Scientist: The surface this binder covers is a patch of strands, loops and helices on the probable GTP-binding protein EngB from Ralstonia nicotianae. The design is a 63-residue minibinder with two helices.

The target sequence is: MSLLHQARFFTTVNHLRDLPATAVPEVAFAGRSNAGKSTAINVLCNQKRLAFSSKTPGRTQHINYFSVMPAKALDPLGFLVDLPGYGYAQVPGEAKSHWEHLLGDYIQTRSQLAGLVIMMDARRPFTDLDCQMVEWFLPTGKPIHVLLTKADKLTNNDASRALMSARKVLAGYQAQIEGEVSLTVQLFSSLKRRGIEEAQRTVAGWLCLPEAMPPSPDAEPAKKTPSPDAQRGE

The starting binder, our first parent sequence, is: MTEREKIEAEIERLYRLDVAAMIKIRQTFEHSSDDAAKAEIKRLEKIAVKLYKELIKLERMLE

Modelled complex:
């Protein structure tokens, strides 16, 4: 059982000075509005009511924190960070500076941020806005993991082509930068339970959760890990 | 208190109300999915939209 199942709402912020003062790692989740970010977070955490996405204009500029805190822990082991969805300015004349500064400054300055998970609809991945998010995060040198969401809406052949195309796009970014940055992608579907375990391992690894750590040299050999392939209803 | 300082204080007050509304929405969402909870969430979302519009106006006054 993943410790991500122990995620709980911690706080919400709309200003950088209110970001939690912690020393533990966090993993951020980003994507265009309607890319399935809230559903993916809920499935990864095995909770139906953890992440919530308002459809009201202007509500996408908040940053939501979910603590990963096992019952016996004294403090959170890490955080899941639900970033505002990008790509909607639904009111003419609306000032964007508040939420764009909040999102941009978080991404570029948050030392606790260990990696970025970007949700992209498998049917239309790497839109201009998705590419802008990747390019904006790349200078940090921190890993990016792309979830090609709603993969159940594609045939197997179309899903395989989408995955191959996404890998080529990420390889293009890797070729443009000096140094090694981890740029990975997978297919994902909550309905078909595709890719849940892989995404959980990625997030748990970035958070340094005990389930991702190798066994201690002083311990008995590690037991076979429980299989998390049980069907998840949506 | 200067006019700029009054505007900055009002911006801070509205930010705190906006965060409080979002926290209450989250708490309501976690506790129930009945019609009363859905109505309360809609009420709080309308308040949040009004707060956001006022925040935009005040921030523009400082530009």
């Amino acid at each position: 059982m993943s410790l991500l199942h122990q995620a709980r709402f911690f706080t919400t912020v709309n200003h950088l000075r209110d970001l939690p003062a912690t020393a533990v790692p966090e993993v951020a989740f980003a994507g265009r509005s309607n890319a399935g970010k809230s559903t993916a977070i809920n499935v990864l955490c095995n909770q139906k009511r953890l992440a919530f996405s308002s459809k009201t204009p202007g509500r996408t500029q908040h940053i939501n924190y979910f603590s990963v805190m096992p019952a016996k822990a004294l403090d959170p082991l890490g955080f899941l960070v639900d970033l505002p969805g990008y790509g909607y300015a639904q009111v003419p004349g609306e000032a964007k500076s508040h939420w764009e500064h909040l999102l941009g400054d978080y991404i570029q300055t948050r030392s606790q941020l260990a990696g970025l998970v970007i949700m992209m609809d498998a049917r239309r991945p790497f839109t201009d806005l998705d590419c802008q998010m990747v390019e904006w995060f790349l200078p940090t040198g921190k890993p990016i993991h792309v979830l090609l969401t709603k993969a159940d809406k594609l045939t197997n052949n179309d899903a395989s082509r989408a995955l191959m195309s996404a890998r080529k796009v990420l390889a293009g970014y890797q070729a443009q930068i000096e140094g090694e940055v981890s740029l990975t992608v997978q297919l994902f579907s909550s309905l078909k339970r595709r890719g849940i375990e892989e995404a959980q391992r990625t997030v748990a690894g970035w958070l340094c959760l005990p389930e991702a750590m190798p066994p201690s040299p002083d311990a008995e050999p590690a037991k076979k890990t429980p299989s998390p392939d049980a069907q998840r209803g949506e | 208190m200067t006019e700029r300082e009054k505007i900055e204080a009002e911006i801070e007050r509205l930010y705190r109300l906006d965060v409080a509304a979002m926290i209450k929405i989250r708490q309501t969402f976690e506790h129930s999915s009945d019609d009363a909870a859905k109505a309360e969430i809609k009420r709080l979302e309308k308040i949040a939209v009004k707060l956001y519009k006022e925040l935009i106006k005040l921030e523009r006054m400082l530009e």

Colleague: Every structure and outcome here is an unverified prediction, computed rather than measured.

Scientist: Would I23→S with I25→M, in binder helix 1, be a gain or a loss for binding?

Colleague: Neither, by prediction. Two branched hydrophobic side chains give way to a small polar one and a flexible one. Neither design has a reliable placement on the target, so contacts cannot explain the tie.

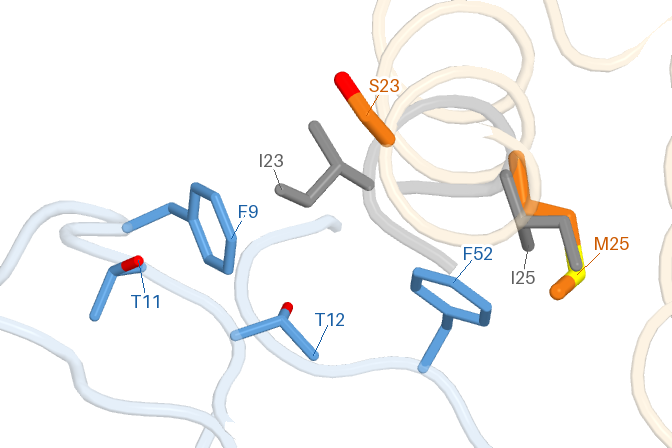
I23→S and I25→M near target F9, T12 and F52, with old side chains gray, new ones orange and target residues blue. The close-ups each come from a single predicted structure, whose polar contacts are dashed; some don't hold up in repeat predictions, and the text doesn't count them.

Scientist: Is the variant with E12→Q in helix 1 and Y52→R in helix 2 an improvement?

Colleague: No, it's predicted to be on par. Removing an acid and replacing a ring with arginine makes the binder more positive, but its position stays uncertain.

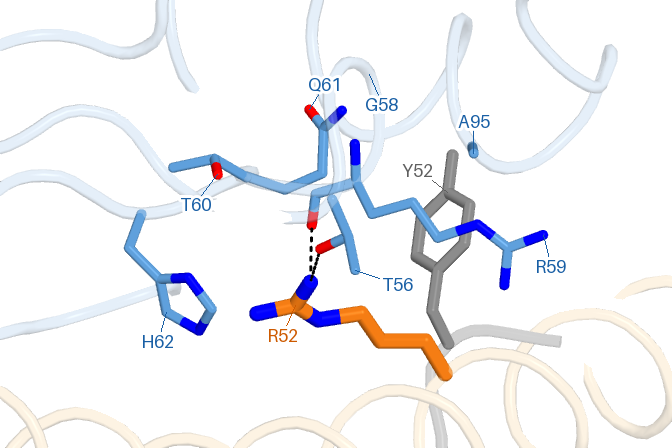
Y52→R near target G58, R59 and T60.

Scientist: True or false: I56→L with R60→K, in helix 2, would outperform the parent sequence.

Colleague: False, the two are expected to tie. Both mutations are conservative, keeping a hydrophobic group and a positive charge, and no clear binding mode emerges.

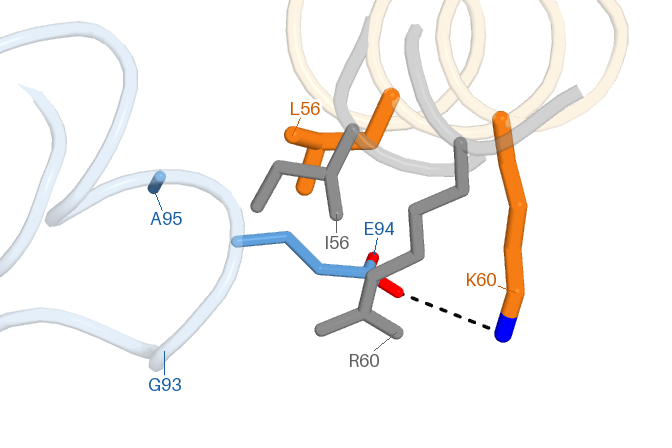
I56→L and R60→K near target E94 and A95.

Scientist: Describe how the variant with Y15→S, in helix 1, and R60→Y binds.

Colleague: About as the parent sequence does, in the model. One helix loses an aromatic ring and the other gains one, with no dependable contacts to interpret.

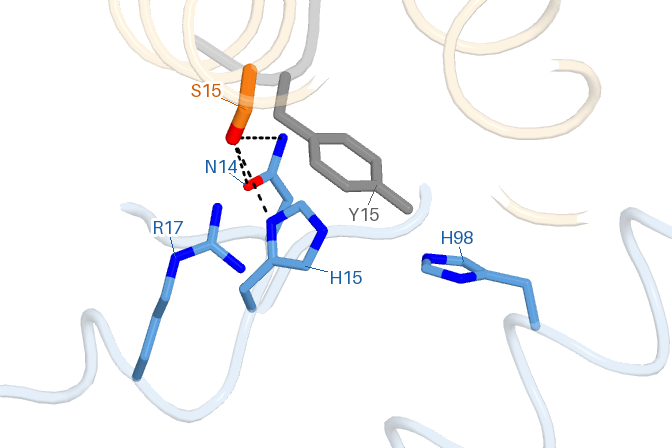
Y15→S near target N14, H15 and H98.

Scientist: Would E45→L with V49→I, in helix 2, be a gain or a loss?

Colleague: A predicted loss. The helix gives up an acid and becomes more hydrophobic, but without a settled interface the cause is unclear.

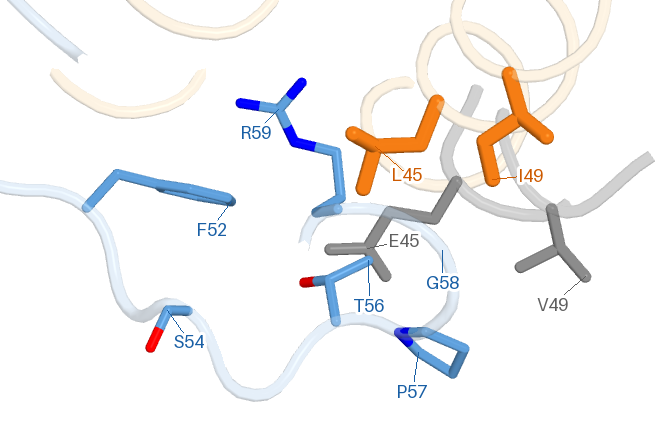
E45→L and V49→I near target S54, T56 and R59.

Scientist: Is D18→Q with R26→V, in helix 1, an improvement?

Colleague: No, it's a computed step backward. Two charges go, and valine generally suits helices less well than arginine. The placement is too uncertain to blame either mutation.

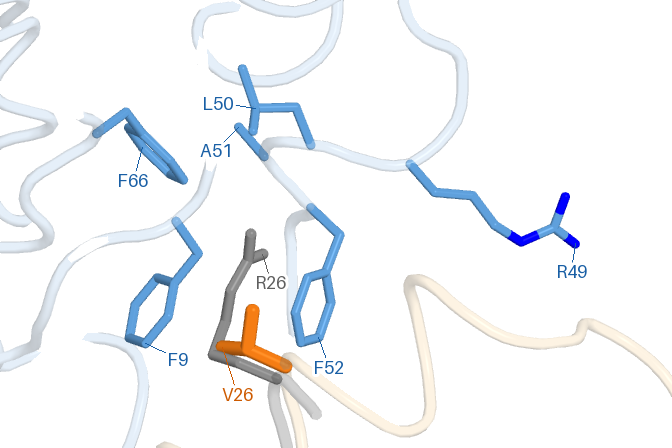
R26→V near target F9, L50 and F52.

Scientist: True or false: Y52→D with R60→W would beat the parent sequence.

Colleague: False, the prediction is a tie. Helix 2 becomes more negative and carries its aromatic bulk nearer the end, still without a defined fit.

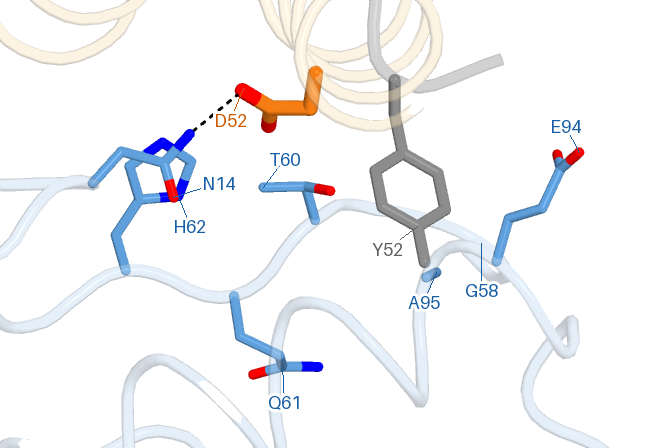
Y52→D near target G58, T60 and A95.

Scientist: How does the variant with M22→K and R26→N, in helix 1, compare?

Colleague: It is modelled to bind more weakly. A positive charge moves one turn along the helix, replacing methionine and leaving a short amide behind. No trustworthy contacts show why that hurts.

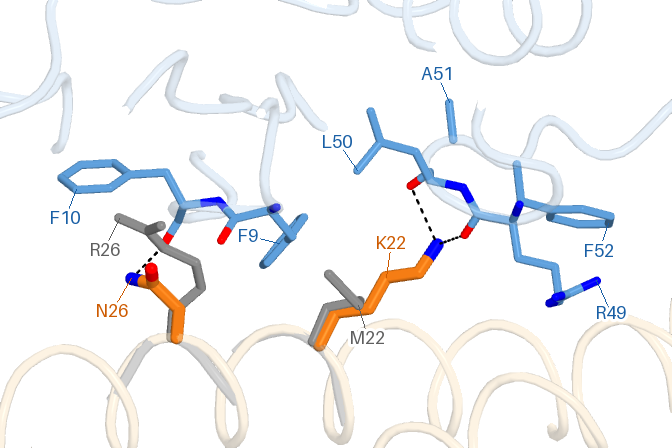
M22→K and R26→N near target F9, L50 and F52, with the old binder laid onto the new pose.

Scientist: Is D18→Y with Y52→M a gain or a loss?

Colleague: A loss, by prediction. An acid becomes a bulky ring and an existing ring becomes a flexible chain. The interface remains unresolved, and the starting design is still the parent sequence.

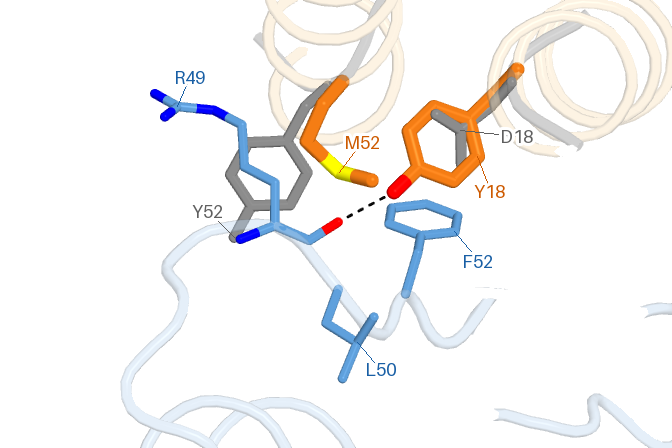
D18→Y and Y52→M with target R49, L50 and F52, the old binder overlaid on the new pose.

Scientist: Does E12→Q with I41→F, in helix 2, improve on it?

Colleague: No, it's computed to be level. Neutralizing the acid and enlarging the hydrophobic side chain leaves the binder's position in doubt.

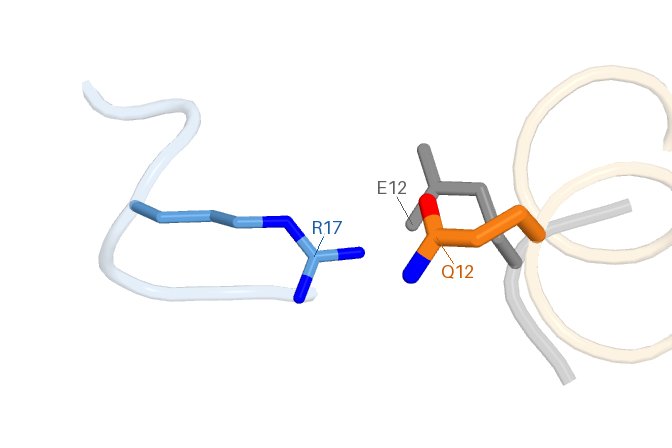
E12→Q near target R17.

Scientist: True or false: M22→Q with E63→R, at the binder's tail, would outperform the parent sequence.

Colleague: True, by a large predicted margin. The binder now has a well-defined placement, with its Q22 lying against target T12 and H62, while its R63 only grazes target E94. A polar amide plausibly suits those polar neighbors, and reversing the tail's charge may help near the acid, though this variant cannot separate the two. Both mutations carry forward.

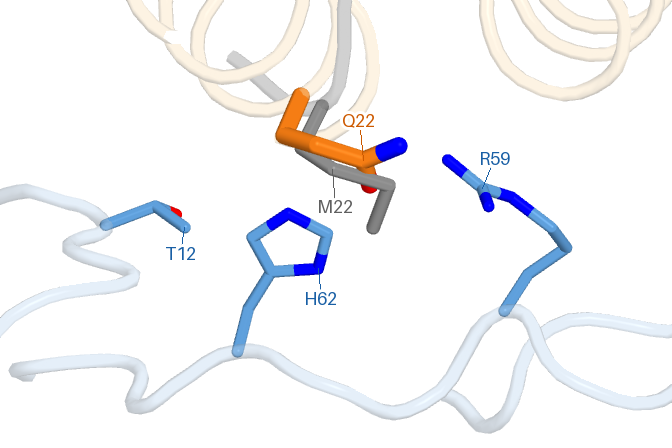
M22→Q near target T12, R59 and H62.

Scientist: Describe binding with E12→Q and F29→L, both in helix 1.

Colleague: It is predicted to be far weaker. Binder E12 forms a salt bridge with target R17, whereas glutamine only brushes target H15 and R17. Binder F29 covers target R49, L50 and F52, but leucine reaches only F52. The binder shifts, and although its Y15 gains contacts, its I23 and I25 lose their packing. Losing the broad ring, the charge pair or both probably loosens the helix's fit.

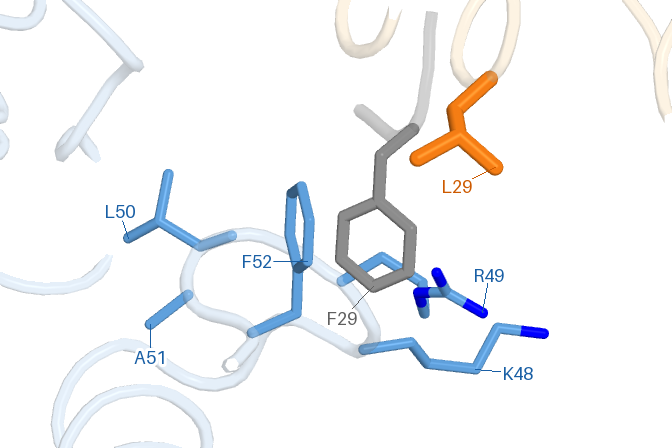
F29→L near target R49, L50 and F52.

Scientist: Would E12→K with Y15→E be a gain or a loss?

Colleague: Neither, in the model. Lysine turns the salt bridge with target R17 into a meeting of like charges. Where tyrosine rests on target N14 and H15, glutamate hydrogen-bonds to H15 and pairs with target R59. The binder shifts, with helix 2 trading contacts at target E94 and A95 for T56 and P57, so gains and losses may cancel.

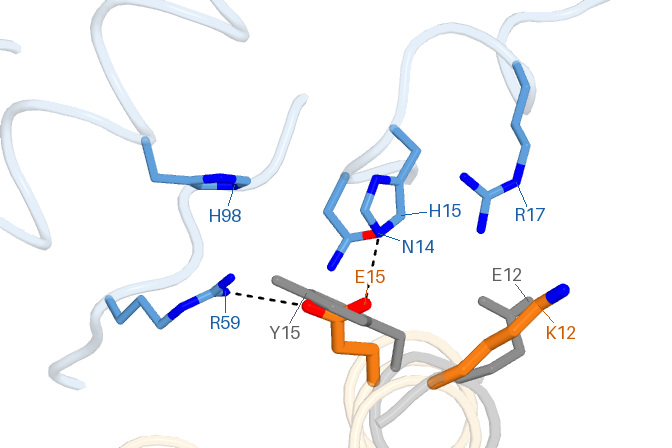
E12→K and Y15→E near target H15, R17 and R59.

Scientist: Is the variant with E30→A in helix 1 and A48→Q in helix 2 an improvement?

Colleague: Yes, a predicted improvement. Binder A48 hardly reaches target R59, while the longer glutamine lies against it and forms a hydrogen bond. Alanine at binder position 30 gives up packing against target F9 and hydrogen bonds to F9 and R49, but binder Y15 and R26 gain contacts. The added bonds seem to outweigh those lost, and both mutations join the parent sequence.

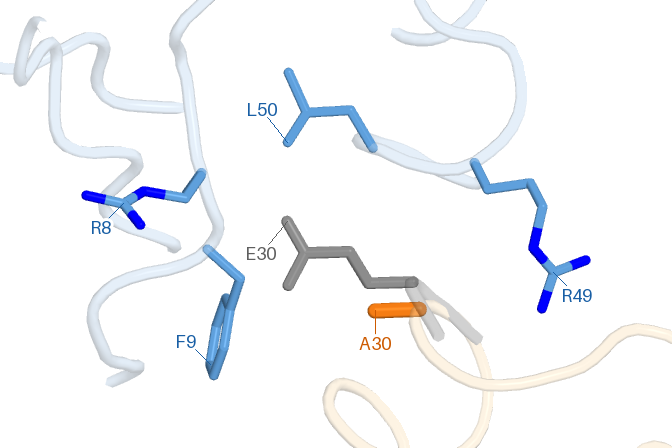
E30→A near target F9 and R49.

Scientist: True or false: Q22→M with Y52→F would outperform that parent sequence.

Colleague: False, it is expected to underperform. Methionine touches target T12 and H62 just as glutamine does. Phenylalanine keeps target G58, R59 and A95 but exchanges T60 for P92, and binder R63 loses a salt bridge with target E94. Both mutations remove polar groups, though the contacts don't clearly explain the decline.

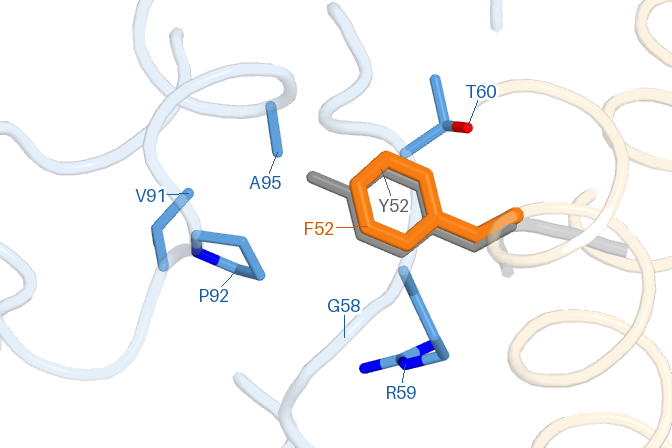
Y52→F near target R59, T60 and P92.

Scientist: How does Y52→F compare when paired with L55→I, also in helix 2?

Colleague: Its modelled binding matches the parent sequence. The ring makes the same exchange, and either side chain at binder position 55 only skims target T60. This suggests the tyrosine hydroxyl is dispensable, and that methionine is the likelier liability in the previous variant.

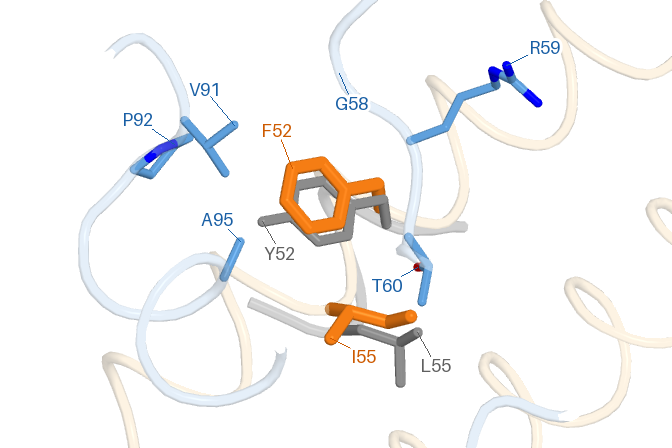
Y52→F and L55→I near target T60, P92 and A95.

Scientist: Would Q22→N with E45→S be a gain or a loss?

Colleague: A computed loss. Asparagine keeps glutamine's packing and adds hydrogen bonds to target T12 and N64. However, binder E45 hydrogen-bonds to target S54 and T56 and forms a salt bridge with target R59, while serine manages just a hydrogen bond to R59. Losing the acid's reach and charge is the likelier cause, though it isn't isolated.

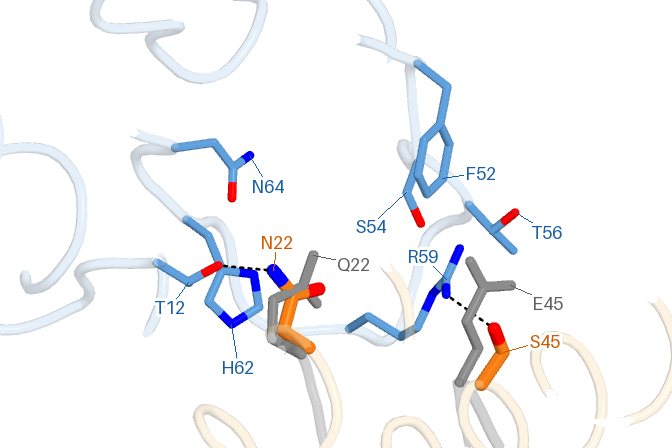
Q22→N and E45→S near target T12, S54, T56, R59 and N64.

Scientist: Is Y15→L with V19→E, in helix 1, an improvement?

Colleague: No, it's a large predicted step backward. Binder Y15 spans target N14, H15, T60 and H98, and leucine retains only N14. Binder V19 also rests on target N14. Glutamate there adds a hydrogen bond to the target backbone and touches V13, but brings its charge close to target D18. Since Y15→E is tolerated alongside E12→K, repulsion may matter as well as the missing ring.

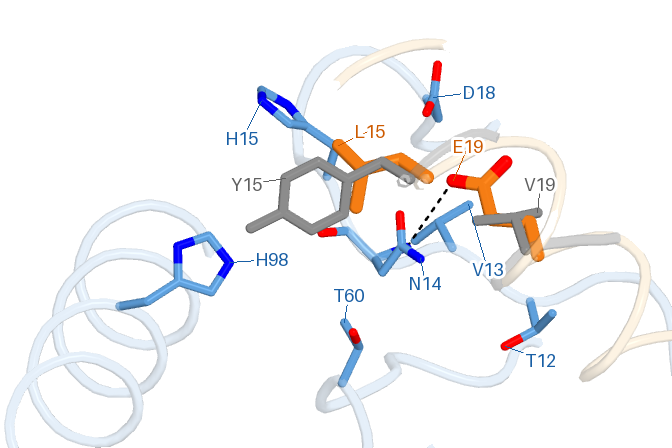
Y15→L and V19→E near target N14, D18 and H98.

Scientist: True or false: R26→N with E59→M, in helix 2, would outperform the parent sequence.

Colleague: True, and the predicted gain is large. Binder R26 lies on target F9 and F52 and bonds to the backbone of L50. Asparagine keeps F9 and hydrogen-bonds to target T12 and N64. Methionine settles against target E94, where binder E59 has no steady contact and might be repelled. Binder F29 and I41 gain packing, though binder D18 loses a hydrogen bond. Either mutation could drive the gain, and both are kept. R26→N fares worse alongside M22→K, so any benefit probably depends on its neighbors.

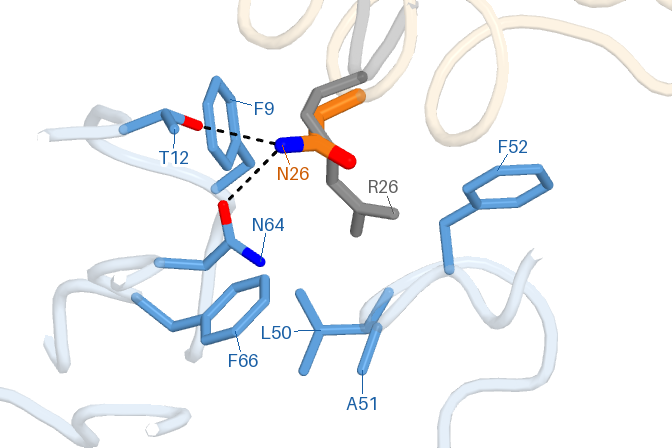
R26→N near target F9, T12 and N64.

Scientist: Which design ranks best overall?

Colleague: That variant, which is predicted to bind far better than the start. It carries M22→Q, R26→N, E30→A, A48→Q, E59→M and E63→R.

Its sequence is: MTEREKIEAEIERLYRLDVAAQIKINQTFAHSSDDAAKAEIKRLEKIQVKLYKELIKLMRMLR

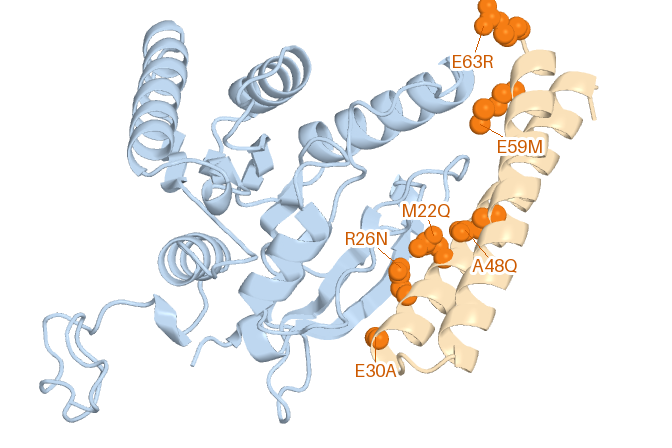
The whole final complex, with the target pale blue, the binder pale orange and side chains that differ from the start as orange spheres.

Scientist: So what does this target want from a binder?

Colleague: On helix 1, the predictions favor neutral amides at 22 and 26, facing target T12, H62 and N64. They also favor broad rings on either side: binder F29 over target R49 to F52, and binder Y15 against target N14, T60 and H98. Binder I23 and I25 add hydrophobic packing, and binder E12 pairs with target R17.

On helix 2, they favor an acid at 45 and an amide at 48 around target R59, an aromatic ring at 52, and methionine at 59 beside target E94, which pairs with binder R60.

They disfavor methionine or lysine at binder position 22, shrinking F29, removing the acid at 45, and adding an acid at 19 near target D18. Because the mutations come in pairs, each single-position preference remains an inference.